Student: The target is a phospholipase/carboxylesterase/thioesterase domain-containing protein from Bacteroidota.

Target sequence: MSEKHNLKVEKTATYYTLGNVKTAKTIWFVLHGYGMLAKYFIKKFEPILNEETCIIAPDGLSKFYTQGFYGRVGATWMTKEDREEEIEDYINYLNKLYEVNIAENNNENVKINLLGFSQGGATVSRWAASKKITFNNLILWASVFPDDMTFDFLNNNNTFVLLGDKDEFATDKNVQTQKEVLAKSGVDFTLIKFEGAHDIPKKIILEQTQLNSWN

Starting nanobody, numbered sequentially like the target: QVQLQESGGGLVQPGGSLRLSCAASGFTFSSHNMYWVRQAPEKGLEWVSTIDPGLDRAYYKDSVKGRFTVSRDNAKNTLYLQMNSLKPEDAAQYYCAKKPRFLEATFSEQLESLYRGQGTQVTVSS

Tutor: All structures and binding outcomes here are computed predictions, not measurements.

Student: The binder's CDR3 residues Leu103 and Phe107 hydrogen-bond, backbone to backbone, with a target strand at Phe189, Leu191 and Lys193. After L103P/F107A, does it bind more or less avidly?

Tutor: Far less avidly, the prediction says, with no reliable binding pose. Proline lacks the amide hydrogen needed for strand pairing, a plausible cause, though the alanine may contribute.

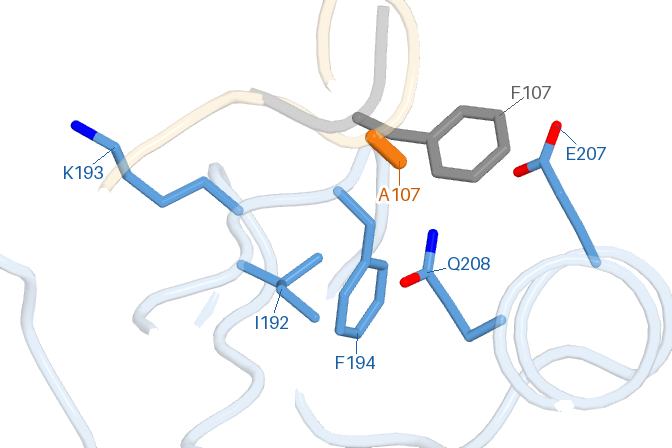
F107A near target Lys193, Glu207 and Gln208, with the old side chain gray, the new orange and target residues blue. Only one of the repeated predictions is pictured each time, with dashes for its possible hydrogen bonds; the text follows the consensus of the predictions, so the two can differ.

Student: Binder Tyr35 in CDR1 rests on target Leu211, and Arg101 in CDR3 forms a salt bridge with target Asp188. In which direction does Y35I/R101K push binding?

Tutor: Steeply downward in the model, and no convincing complex forms. Keeping the positive charge is not enough here, but either swap could be responsible.

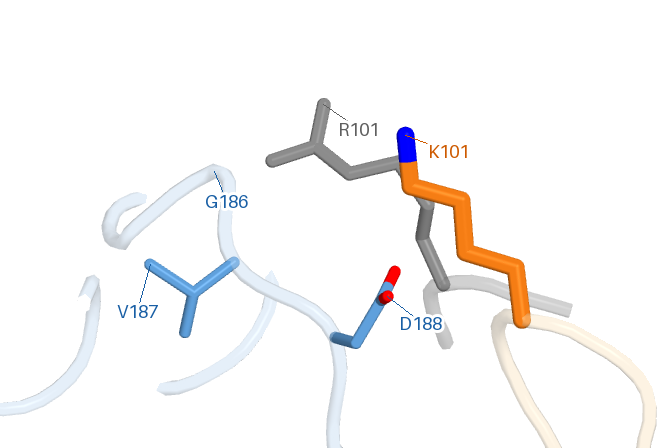
R101K beside target Gly186, Val187 and Asp188.

Student: Binder Thr50 in CDR2 grazes target Leu211 and Ser213, while Phe102 in CDR3 lies against target Ala183 and Phe189. Is T50N/F102V worth pursuing?

Tutor: Yes, it is predicted to bind better and becomes the working design. Asn50 and binder Asn33 gain hydrogen bonds to target Ser213, and Val102 still meets target Phe189. Valine favors extended backbones, which may suit the strand pairing, though this mutant cannot separate the swaps.

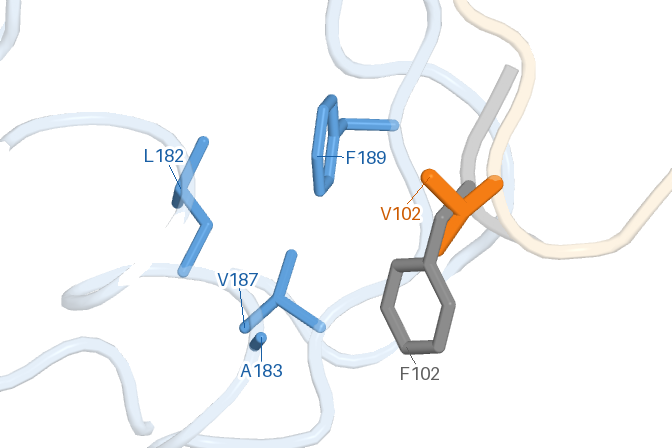
F102V beside target Ala183 and Phe189.

Student: Binder Tyr35 now hydrogen-bonds to the target's Leu211 backbone, and Asn50 to target Ser213. Y35F/N50H: good idea or bad?

Tutor: Bad idea; predicted binding drops sharply, leaving no trustworthy pose. Losing the tyrosine hydroxyl or crowding the site with histidine might explain it.

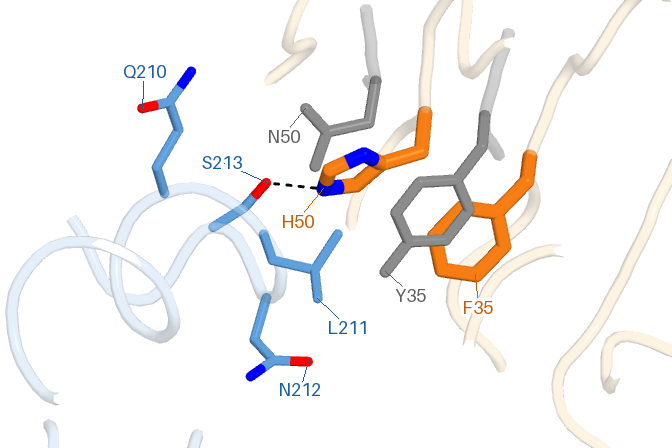
Y35F/N50H beside target Leu211 and Ser213.

Student: Binder Phe107 pairs with the target's Lys193 backbone and touches its Phe194, Lys203, Ile204 and Glu207. Is F107V worse or better than the working design?

Tutor: Better, by prediction, so it is kept. Val107 retains the backbone bond and Phe194 contact while giving up the other three. A compact, strand-favoring side chain seems to suit this spot.

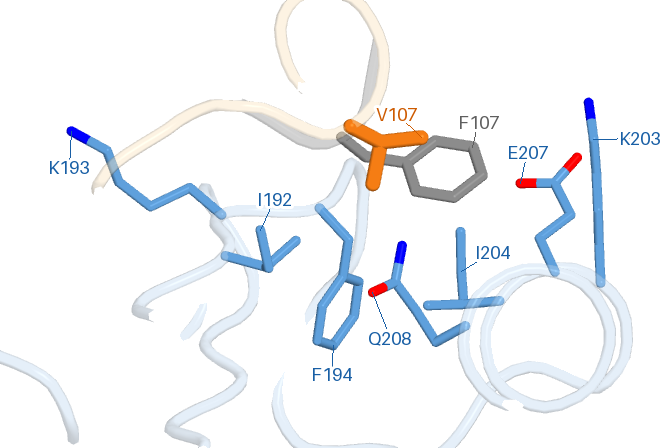
F107V among target Lys193, Phe194, Ile204 and Glu207.

Student: Binder Tyr59 in CDR2 hydrogen-bonds to target Lys111 and Asn215. Binder Arg101 holds target Asp188 and the backbone of Gly186 and Val187. After Y59H/R101D, is binding more or less avid?

Tutor: Much less avid, as modelled. His59 keeps the Asn215 bond but loses Lys111, and Asp101 merely brushes target Asn156. Losing arginine's network looks the likelier cause.

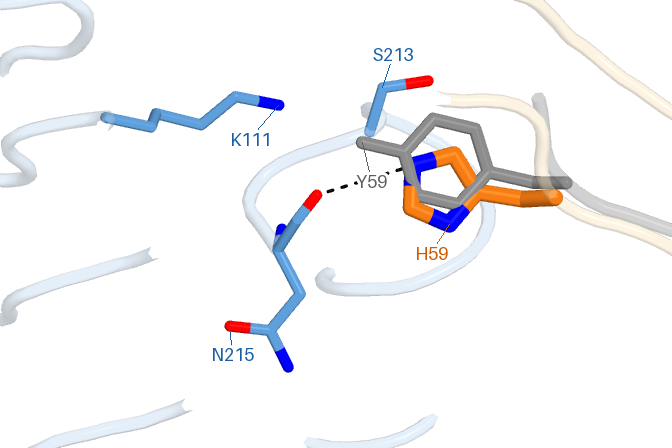
Y59H beside target Lys111, Ser213 and Asn215.

Student: Which way does N50T/R101D push binding, replacing the binder's partners for target Ser213 and Asp188?

Tutor: Far downward, in the prediction. Thr50 loses the Ser213 bond. Asp101 keeps its backbone pairing with target Phe189 but sits against Asp188, where the like charges probably repel.

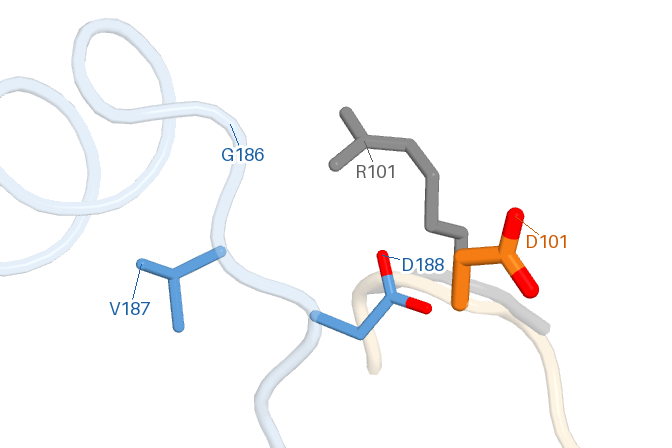
R101D near target Gly186, Val187 and Asp188.

Student: Is R101D alone, at that salt bridge to target Asp188, worth pursuing?

Tutor: No, it is expected to bind far worse, with no dependable pose. This swap could account for both preceding losses, presumably because it puts an acid beside an acid.

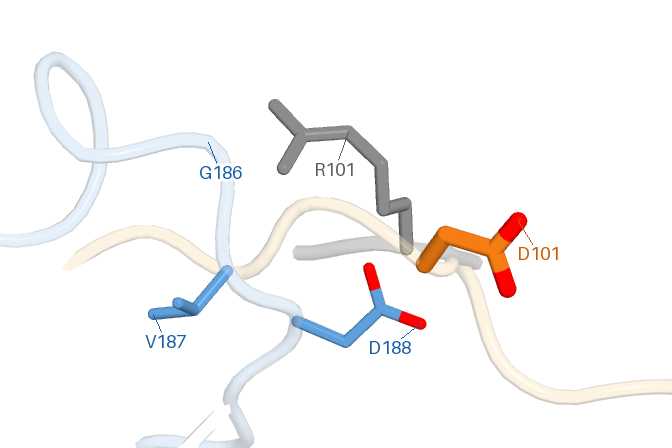
R101D laid onto the working design's pose, near target Gly186, Val187 and Asp188.

Student: Binder Arg57 in CDR2 hydrogen-bonds to target Thr26 and the backbone of Lys25 and Asn215. Thr106 in CDR3 leans on target Lys193. R57Q/T106W: good idea or bad?

Tutor: Bad idea; computed binding falls heavily, and the pose is uncertain. Glutamine may be too short or tryptophan too bulky.

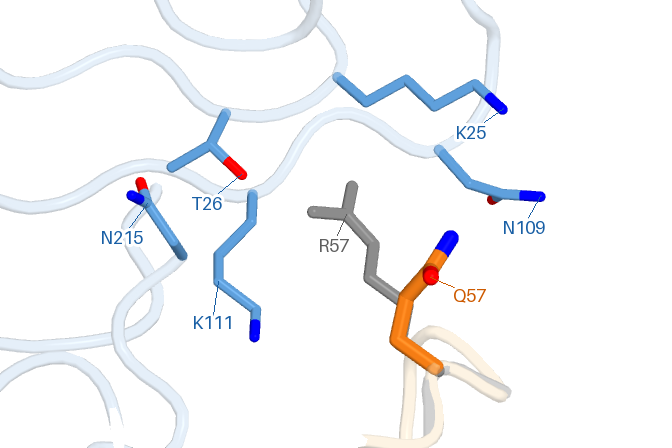
R57Q laid onto the working design's pose, near target Lys25, Thr26 and Asn215.

Student: N33H/R57K changes that same arginine and binder Asn33 in CDR1, which now only skims target Asn212 and Ser213. Is this mutant worse or better?

Tutor: Worse, by prediction. His33 makes little contact, and Lys57 bonds to target Thr26 and Asn215 but loses Lys25. Arginine's broader hydrogen-bonding group may matter, although His33 could share the blame.

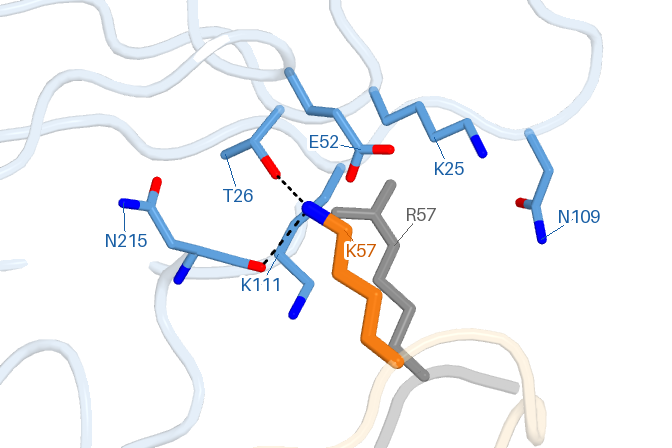
R57K among target Lys25, Thr26 and Asn215.

Student: Binder Arg57 and Tyr59 together bond to target Lys25, Thr26, Lys111 and Asn215. After R57Y/Y59K, is binding more or less avid?

Tutor: Less avid, the model suggests. Tyr57 rests against target Lys25 and Lys111, and Lys59 hardly reaches Asn215. The vanished hydrogen bonds are the likely cost.

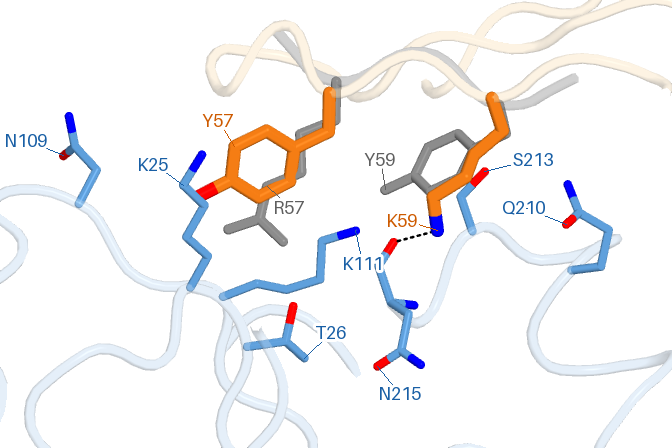
R57Y/Y59K near target Lys25, Lys111 and Asn215.

Student: Glu104 in the binder's CDR3 forms salt bridges with target Lys179 and Lys193. Where does N33D/E104R, which also changes the lightly engaged Asn33, push binding?

Tutor: Sharply downward in the prediction, with no credible complex. Arginine between two lysines would probably be repelled, though its effect is not isolated.

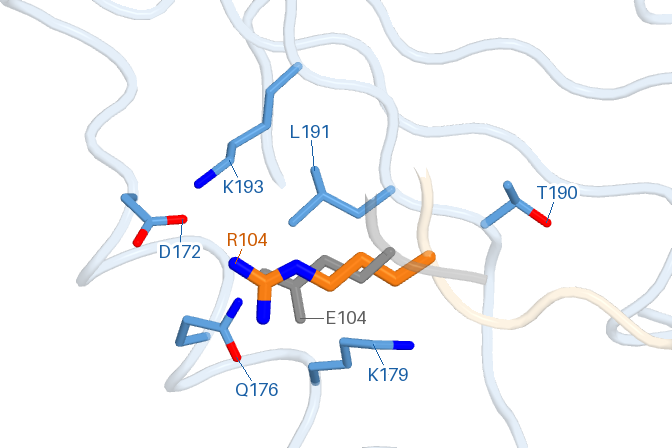
E104R near target Lys179, Leu191 and Lys193.

Student: Binder Asn50 still hydrogen-bonds to target Ser213. Is N50T alone worth pursuing?

Tutor: Not for binding, which is predicted to be about unchanged, so Asn50 stays. Thr50 only grazes target Gln210, Leu211 and Ser213. The bond seems dispensable, suggesting that F102V drove the gain from T50N/F102V.

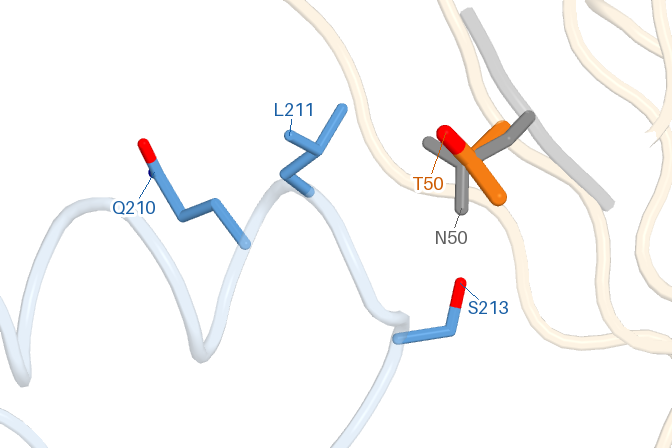
N50T beside target Gln210, Leu211 and Ser213.

Student: N50T/Y59H also replaces the binder tyrosine bonded to target Lys111 and Asn215. Good idea or bad?

Tutor: Good idea; predicted affinity rises, and both swaps are kept. His59 gives up Lys111, retains Asn215, hydrogen-bonds to target Ser213 and touches Gln210. Thr50 bonds to the target's Leu211 backbone in place of binder Tyr35. Since N50T alone is neutral, the smaller polar ring probably supplies the gain, perhaps with threonine's help.

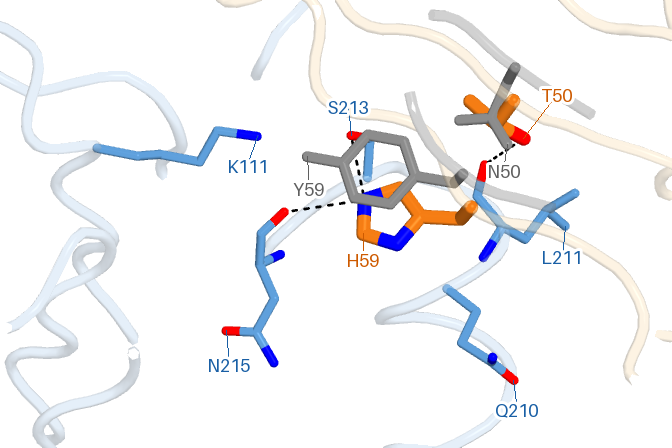
N50T/Y59H among target Gln210, Leu211, Ser213 and Asn215.

Student: Binder Arg101 still holds target Asp188, and binder Ala105 pairs with the target backbone at Leu191 and Lys193. Is R101L/A105L worse or better than the working design?

Tutor: Far worse, as computed, with no reliable pose. Leu101 cannot form the salt bridge, and Leu105 may crowd the paired strands.

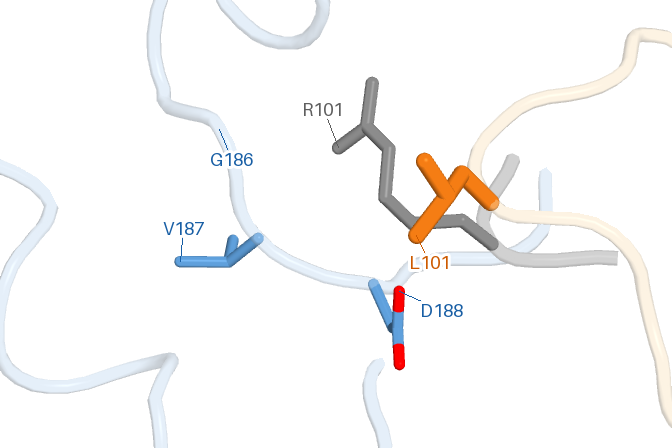
R101L beside target Gly186, Val187 and Asp188.

Student: Which design comes out best overall?

Tutor: The one carrying Y59H/F102V/F107V, with the original Thr50 restored. It has a confidently modelled interface and is predicted to bind far better than the start.

Its sequence: QVQLQESGGGLVQPGGSLRLSCAASGFTFSSHNMYWVRQAPEKGLEWVSTIDPGLDRAHYKDSVKGRFTVSRDNAKNTLYLQMNSLKPEDAAQYYCAKKPRVLEATVSEQLESLYRGQGTQVTVSS

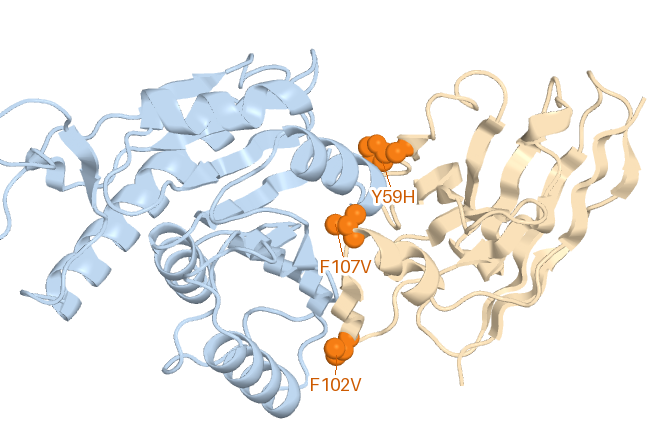
The final complex, with the target pale blue, the binder pale orange and side chains differing from the start as orange spheres.

Student: What does this target want from a binder?

Tutor: The predictions favor a CDR3 that runs along the target's Phe189 to Lys193 strand, pairing backbones through binder positions 101, 103, 105 and 107. Valine is preferred to phenylalanine at 107 and probably at 102. Charges should be complementary, with binder Arg101 facing target Asp188, and binder Glu104 facing target Lys179 and Lys193.

At a second patch, they favor binder Tyr35, Thr50 and framework Trp47 around target Leu211, and binder Asp52 opposite target Lys111. Binder Arg57 offers hydrogen bonds to target Lys25 and Thr26, as binder His59 does to target Ser213 and Asn215.

The clearest thing to avoid in the binder is aspartate at 101. Proline at 103, arginine at 104, bulk at 105 or 106, and replacing Tyr35 or Arg57 also look risky, though that evidence comes only from paired swaps.